Interviewer: The starting design is an antibody Fv against a Pseudomonadota ASCH domain-containing protein, with each chain numbered sequentially.

Target: MAVFFAKAISKDEASDAIVVSFGREWLKKIKEKEVSLVIRRRAPVKIEPRLMYMHFNYPYGAICARAKIESLEKISLNTALENAEQLSLTKEEISQYFGVLDDIYCYKVSGIVFSKKPITTSEFNSRLKYHPPQSFIVLSIKATIVLNEMWADVAAKAELYRD

Starting design: VH: EVQLVQSGAEVKKPGSSVKVSCKASGYIFRGYNINWVRQAPGQGLEWMGEIKTYDGETFYAQKFQGRVTITADKSTSTAYMELSSLRSEDTAVYYCARPNIVLAFYGAMVYWGQGTTVTVSS VL: DIQMTQSPSSLSASVGDRVTITCRISENIKNYLAWYQQKPGKAPKLLIYAASKLADGVPSRFSGSGSGTDFTLTISSLQPEDFATYYCQHGRKTPLTFGQGTKLEIK

In silico complex, binder last:
Amino acid sequence: MAVFFAKAISKDEASDAIVVSFGREWLKKIKEKEVSLVIRRRAPVKIEPRLMYMHFNYPYGAICARAKIESLEKISLNTALENAEQLSLTKEEISQYFGVLDDIYCYKVSGIVFSKKPITTSEFNSRLKYHPPQSFIVLSIKATIVLNEMWADVAAKAELYRD
Amino acid sequence: EVQLVQSGAEVKKPGSSVKVSCKASGYIFRGYNINWVRQAPGQGLEWMGEIKTYDGETFYAQKFQGRVTITADKSTSTAYMELSSLRSEDTAVYYCARPNIVLAFYGAMVYWGQGTTVTVSS
Amino acid sequence: DIQMTQSPSSLSASVGDRVTITCRISENIKNYLAWYQQKPGKAPKLLIYAASKLADGVPSRFSGSGSGTDFTLTISSLQPEDFATYYCQHGRKTPLTFGQGTKLEIK
Repeated sequence: MAVFFAKAISKDEASDAIVVSFGREWLKKIKEKEVSLVIRRRAPVKIEPRLMYMHFNYPYGAICARAKIESLEKISLNTALENAEQLSLTKEEISQYFGVLDDIYCYKVSGIVFSKKPITTSEFNSRLKYHPPQSFIVLSIKATIVLNEMWADVAAKAELYRD
Repeated sequence: EVQLVQSGAEVKKPGSSVKVSCKASGYIFRGYNINWVRQAPGQGLEWMGEIKTYDGETFYAQKFQGRVTITADKSTSTAYMELSSLRSEDTAVYYCARPNIVLAFYGAMVYWGQGTTVTVSS
Repeated sequence: DIQMTQSPSSLSASVGDRVTITCRISENIKNYLAWYQQKPGKAPKLLIYAASKLADGVPSRFSGSGSGTDFTLTISSLQPEDFATYYCQHGRKTPLTFGQGTKLEIK
């Protein structure tokens, strides 16, 4: 008799899209400067992220941009300090945020697209249970589909073809 | 940790082709240029070309244009360099190399494969 | 192609000596200059990038200077493990090119 095997729940529900939180000052900085590197203490280890939705903290409380993730790699504190200008940070800011023993994860991003209208936490929650991350979250496939649809409604016309 | 592991040594006849592989592993995601550099016995380093693993765009040194093909397979994190119409002058150690995320900006290569010896003899 | 000329092509020195190797470039490459060390049978090891920035794990006795067309690698106090061949490399644009190399030998 053939035995029916129930498979363990797979982690393939995770997509390659993430949401990353930024302080309020970064919305202007990203619009005004060519920001290509983003550093964080933590990053996903089980997936290779390809798409970053950018959430901006109070007073925005919303996703206002997204970018392609070209790469993600751990870097040393020495490398970060020697290249502070490329990171759009001062050496003091890097030293205050990272300790000698902290991991530093560096995302290289490109093709930053700004929404015409922010996707607020409230609006996203109306379609899918969602809380803004302290640092980042990996979106499920379902959440990614929902957010991609909402993004298509608010994206600038040209950015839809740069994907 | 990052590793670039290359395929083994090869002995080839003039006029044939060789395809060297370079498999990347470690806590590293896609998006790095993979460079190929060769070194003939007793000679200096010679850049052959690169591939942007993100989109597959390639750039070759003029000396190798038409004879070299560099490819990448994202699903296996492996780059390949194929050199055709081999001559005795192509006897060399062939290296793959890549930058890290910051060093890519400067065109500097921090991770190197162990090298693959290709010997072309009649 | 951007031509790179290293000087000297070979050099004899003793442990403890200060050594200077130069790289002259056929056009302005800003600070897009790297220095590598290579020992026989081994892959090159990155020492310096962006003309003057020390790569991770490289001893502080190594330093780089220069910009534009003239660059210098300095080893402030030679150690036994420093006897090797040194290459400069530009990263300004493709094609990338290497200098001819400088062989540093024990006197």

How does it sit?

Designer: All structures and changes in binding here are predictions, with nothing measured. Heavy-chain CDR-H1 lies along the target's P44 to R50 loop and the strand beside it. In CDR-H3, I101 rests on the target's strands, while V102 and F105 reach its helical surface. Heavy-chain Y32 and R98 both engage target E73. Light-chain Y49, K53 and D56 add hydrogen bonds between target S76 and N83.

Interviewer: What happens with heavy-chain Y27H and light-chain Y49R?

Designer: Computed binding goes down sharply. Y27 originally hydrogen-bonds to the target's P44 backbone and packs against target Y105, while Y49 hydrogen-bonds to target N83. Histidine has less reach and arginine brings a flexible charge, so either could disturb the fit. The variant has no reliable pose in which to check.

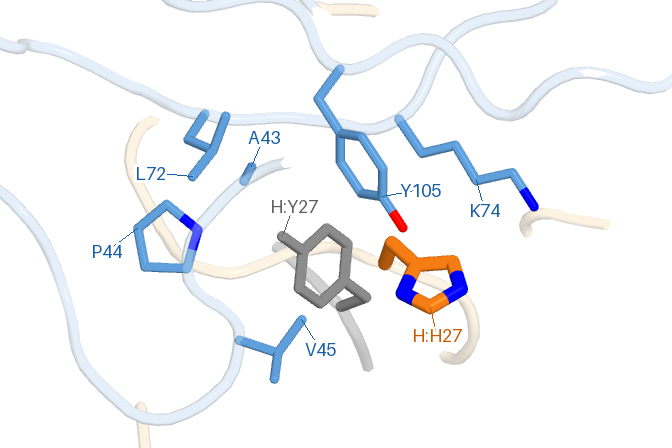
Heavy-chain Y27H near target P44 and Y105, with the old side chain gray, the new one orange and target residues blue. Here and below, any dashes link polar atoms that lie close in one sampled model; the description keeps to bonds found in a majority of the models.

Interviewer: And heavy-chain R30S and Y106L with light-chain Y49Q?

Designer: A large drop in computed binding, with the placement left uncertain. Serine removes R30's positive charge from beside target R50, but is probably too short to keep its hydrogen bond to the target's P49 backbone. Y106 only grazes target N83 and Q86, and glutamine may not reproduce Y49's bond to N83.

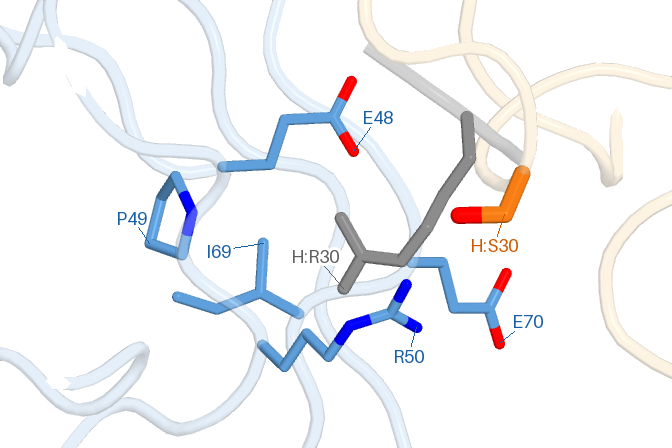
Heavy-chain R30S, overlaid on the earlier pose, near target P49 and R50.

Interviewer: What about heavy-chain V102A and Y111Q?

Designer: Computed binding falls steeply, and no dependable pose emerges. V102 packs against target T79 and N83, where alanine would offer less surface. Y111 hardly reaches target E73, though it could be supporting its own loop.

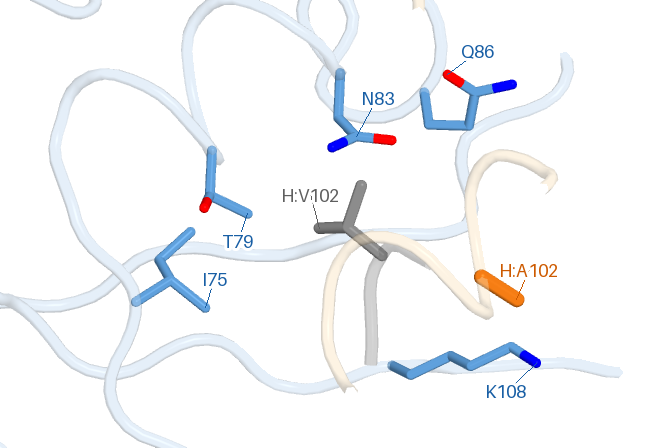
Heavy-chain V102A near target T79 and N83.

Interviewer: How do heavy-chain I101S and F105Y fare?

Designer: They take computed binding far down. I101 covers target S71, E73 and C106 through K108, and a small polar serine would plausibly leave that patch bare. F105 leans on target Q86, and tyrosine keeps the ring. With no trustworthy pose, I suspect the serine but cannot separate the two.

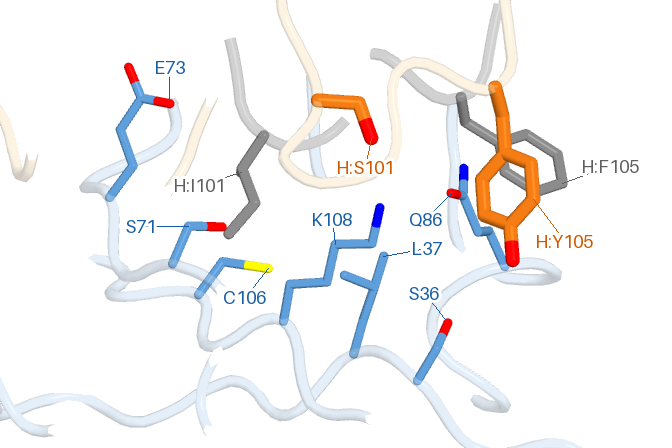
Heavy-chain I101S and F105Y, overlaid on the earlier pose, near target S71, E73, Q86 and C106.

Interviewer: Suppose the mutations are heavy-chain R98F and Y111W.

Designer: Computed binding drops heavily, and the complex is poorly defined. R98 forms a salt bridge with target E73, which phenylalanine cannot do. Tryptophan also adds bulk at a position just within reach of that glutamate.

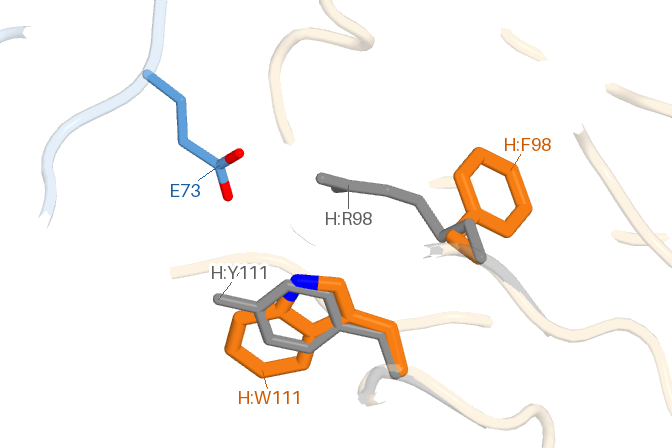
Heavy-chain R98F and Y111W, overlaid on the earlier pose, near target E73.

Interviewer: And heavy-chain Y54W with light-chain D56N?

Designer: Computed binding is much lower, without a settled pose. Y54 packs on and hydrogen-bonds to target K68, and tryptophan lacks its hydroxyl. D56 hydrogen-bonds to target S76, N78 and T79. Asparagine turns one accepting oxygen into a donor group, which may not suit that cluster.

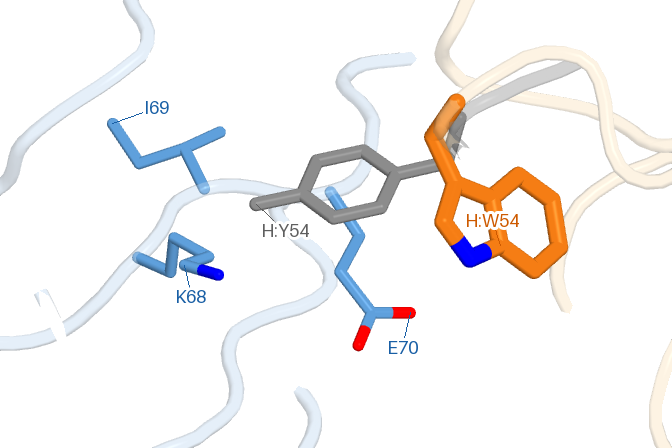
Heavy-chain Y54W, overlaid on the earlier pose, near target K68 and E70.

Interviewer: What comes of heavy-chain Y32W and light-chain K53D?

Designer: A steep fall in computed binding. Y32 packs against and hydrogen-bonds to target E73, while K53 bonds to the target's E82 backbone and N83. Aspartate cannot donate those bonds and brings negative charge near E82, and tryptophan may misfit. The pose is too uncertain to confirm either idea.

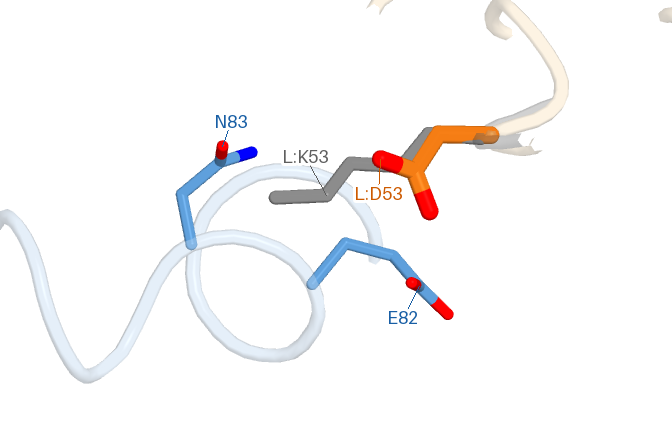
Light-chain K53D, overlaid on the earlier pose, near target E82 and N83.

Interviewer: How about heavy-chain R98L and light-chain Y49N?

Designer: Down goes computed binding, by a wide margin, and the docking is unresolved. Leucine cannot pair with the charge of target E73, and asparagine may fall short of target N83. Several substitutions at these positions have now fared badly, though always alongside other mutations.

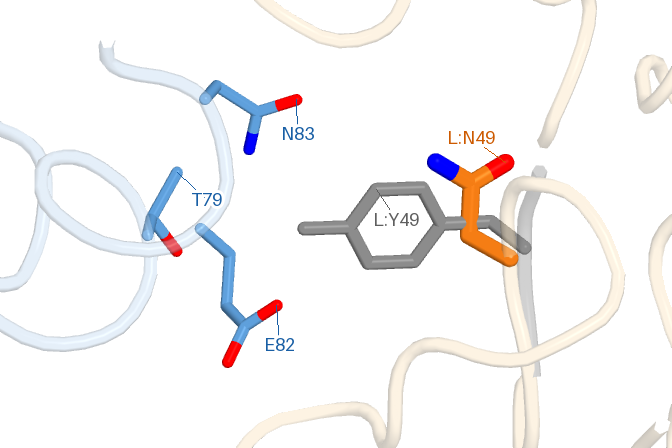
Light-chain Y49N, overlaid on the earlier pose, near target T79, E82 and N83.

Interviewer: What do heavy-chain Y27F, V102A and F105E do?

Designer: They lower computed binding greatly, leaving no credible pose. Phenylalanine lacks the hydroxyl for the bond to target P44, alanine trims the surface against target T79 and N83, and glutamate replaces the ring on target Q86. Any of these could matter.

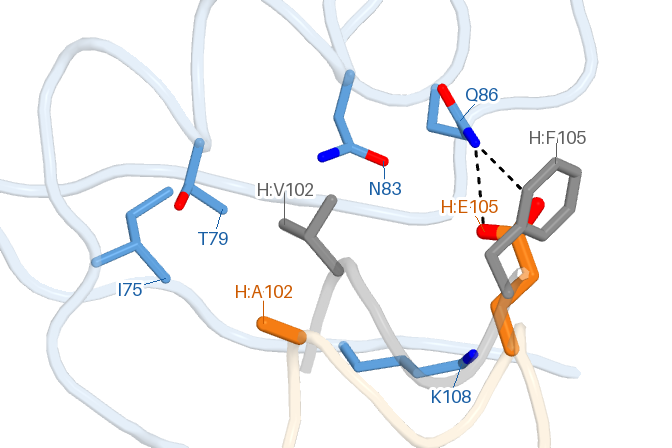
Heavy-chain V102A and F105E near target T79, N83 and Q86.

Interviewer: And heavy-chain R30Y and I101L with light-chain K53T?

Designer: Computed binding goes far down, with no clear placement. The long R30 and K53 side chains reach target backbone at P49 and E82, which their replacements may not manage. Leucine is as hydrophobic as isoleucine but branches differently, so it might sit poorly on the strands around target C106.

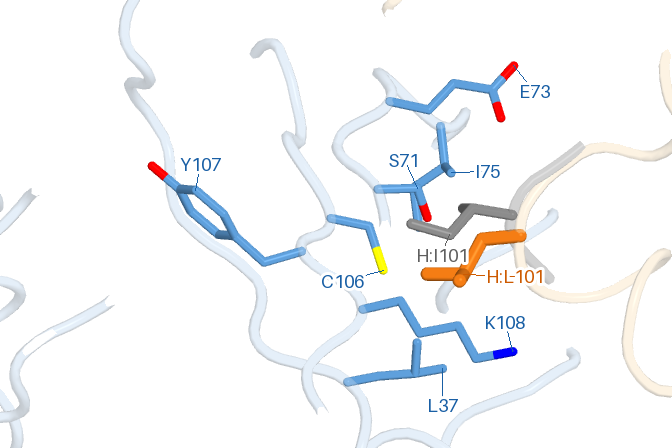
Heavy-chain I101L, overlaid on the earlier pose, near target S71, E73 and C106.

Interviewer: What about heavy-chain Y27W and Y106I?

Designer: Computed binding goes up, and this variant replaces the start as the current lead. W27 gives up the hydrogen bond to target P44 but packs on target V45 and K74 as well as Y105. I106 makes no lasting target contact, where tyrosine brushed N83 and Q86, and heavy-chain Y54 stops packing on target K68. The broader ring may help, although isoleucine could be acting through loop shape.

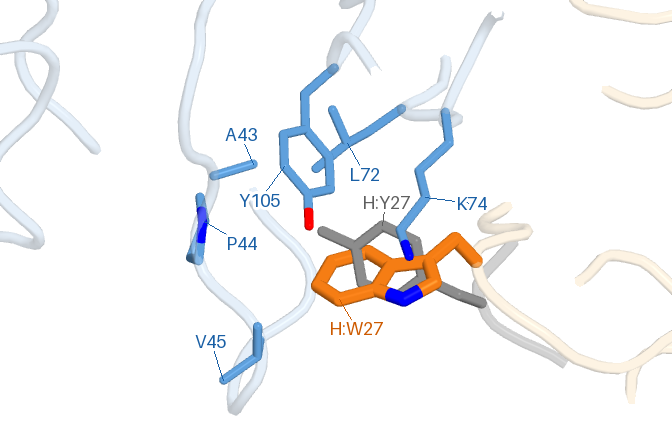
Heavy-chain Y27W near target V45, K74 and Y105.

Interviewer: On that lead, what happens with heavy-chain W27Y and F29R?

Designer: Computed binding rises again, and both mutations carry forward. The restored Y27 regains its bond to the target's P44 backbone and packs on target P44, L72, E73, K74 and Y105. F29 only packed on target E48, P49 and L72. R29 still lies against E48 and L72, but also hydrogen-bonds to the target backbone at V45 and I47, and pairs backbone to backbone with L72.

Heavy-chain G31 gains a backbone bond with target E70, while heavy-chain R30 loses a salt bridge it had with target E48. My inference is that arginine suits this loop because its stem packs while its tip satisfies exposed carbonyls.

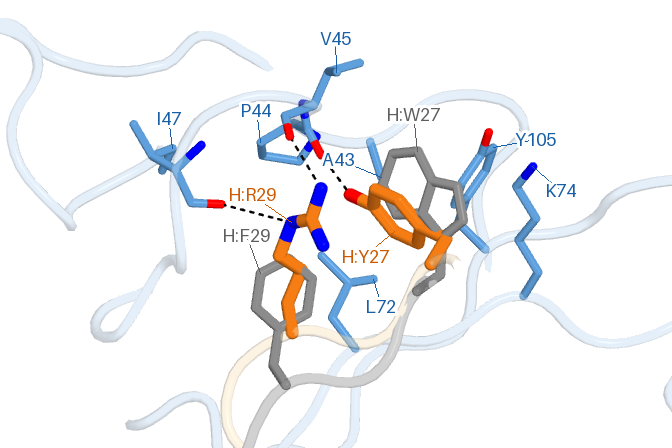
Heavy-chain W27Y and F29R near target P44, V45, I47 and L72.

Interviewer: And heavy-chain Y54R, R98K and F105Y?

Designer: Up goes computed binding, making this the current lead. Y54, which by now packs on target E70, gives way to an arginine that forms a salt bridge with it. K98 keeps the bridge to target E73, and heavy-chain Y105 packs on target Q86, which phenylalanine was only skimming in the previous lead. The added charge pair is a plausible contributor, but its share is unknown.

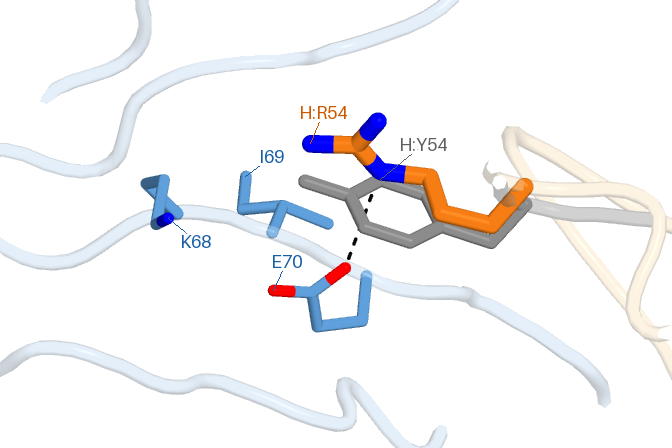
Heavy-chain Y54R near target K68, I69 and E70.

Interviewer: How do heavy-chain Y27Q and N100T compare?

Designer: Computed binding goes down a long way. Q27 only grazes target K74 and Y105, losing tyrosine's broad packing and its bond to P44. Heavy-chain R29 also loses its bonds to target V45 and I47 and its packing on E48. Position 100 changes little, keeping a faint contact with target E73 and dropping one with T79. This suggests the ring helps seat its neighbor too.

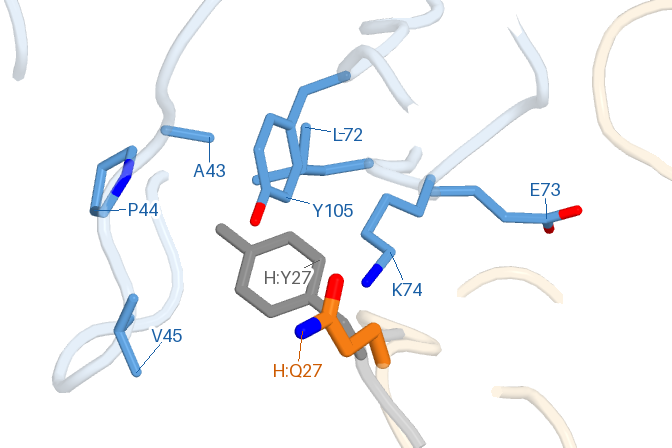
Heavy-chain Y27Q near target P44, K74 and Y105.

Interviewer: What about heavy-chain Y27R, P99L and I101L?

Designer: The result is a large fall in computed binding and an indeterminate pose. Arginine replaces the ring with positive charge near target K74. P99 scarcely meets target E73, but losing proline could loosen CDR-H3, just as leucine reshapes I101's contact with the target's strands.

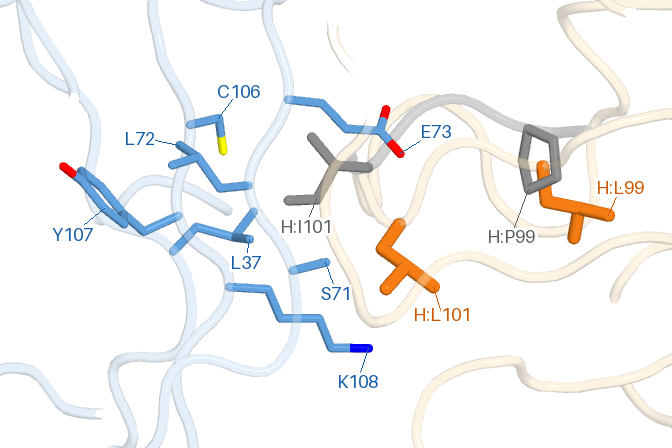
Heavy-chain I101L and P99L, overlaid on the earlier pose, near target S71, E73 and C106.

Interviewer: And heavy-chain V102L with light-chain L54I?

Designer: Computed binding holds about level, so the current lead stays. L102 keeps valine's packing on target I75, T79 and N83, extends to L37, L87 and C106, and adds a backbone hydrogen bond to Q86. I54 makes a backbone bond to target N78, which leucine hardly touched. These contacts do not explain the lack of gain.

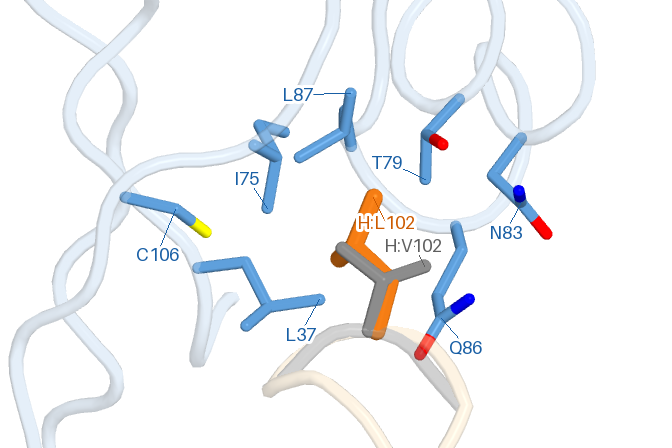
Heavy-chain V102L near target L37, I75, N83 and L87.

Interviewer: What happens with heavy-chain Y27L, R54G and V102Y?

Designer: Computed binding sinks far below the lead's, with no convincing pose. Leucine cannot supply Y27's bond to target P44, glycine removes the bridge to target E70, and tyrosine may crowd valine's place beside target I75, T79 and N83.

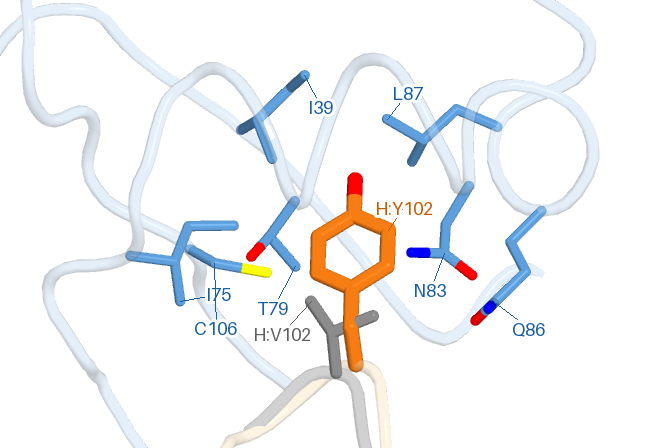
Heavy-chain V102Y near target I75, T79 and N83.

Interviewer: Which design comes out best overall?

Designer: The one carrying heavy-chain F29R, Y54R, R98K, F105Y and Y106I, with the light chain unchanged. Its computed binding is far above the start's, and its interface is predicted with confidence.

Final design: VH: EVQLVQSGAEVKKPGSSVKVSCKASGYIRRGYNINWVRQAPGQGLEWMGEIKTRDGETFYAQKFQGRVTITADKSTSTAYMELSSLRSEDTAVYYCAKPNIVLAYIGAMVYWGQGTTVTVSS VL: DIQMTQSPSSLSASVGDRVTITCRISENIKNYLAWYQQKPGKAPKLLIYAASKLADGVPSRFSGSGSGTDFTLTISSLQPEDFATYYCQHGRKTPLTFGQGTKLEIK

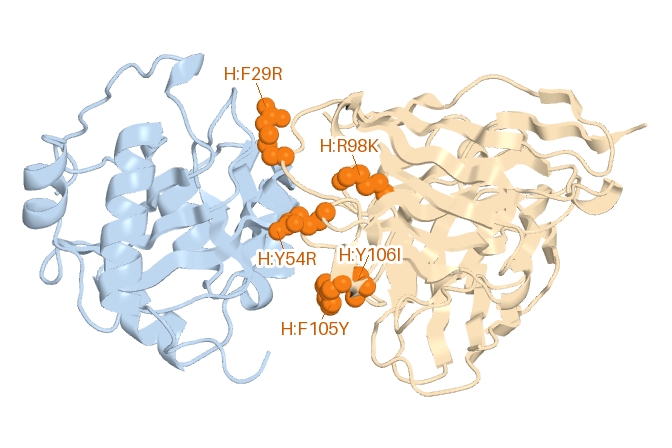
The whole final complex, with the target pale blue, the binder pale orange and side chains that differ from the start as orange spheres.

Interviewer: So what does this target want from a binder?

Designer: The predictions favor a large ring at heavy-chain 27, tyrosine or tryptophan, against target K74 and Y105. Beside it, they favor arginines at 29 and 30, hydrogen-bonding to the backbone of the target's loop. Positive side chains at heavy-chain 54 and 98 meet target E70 and E73. Heavy-chain I101 covers the strands, a medium aliphatic residue at 102 fits by target I75 and N83, and a ring at 105 rests on target Q86. Light-chain Y49, K53 and D56 supply hydrogen bonds between target S76 and N83.

They disfavor smaller or nonaromatic residues at heavy-chain 27, loss of charge at 98, replacing I101, alanine or tyrosine at 102, and disturbing those light-chain bonds. Because every variant combines mutations, these are patterns across designs, and no single substitution's effect is established.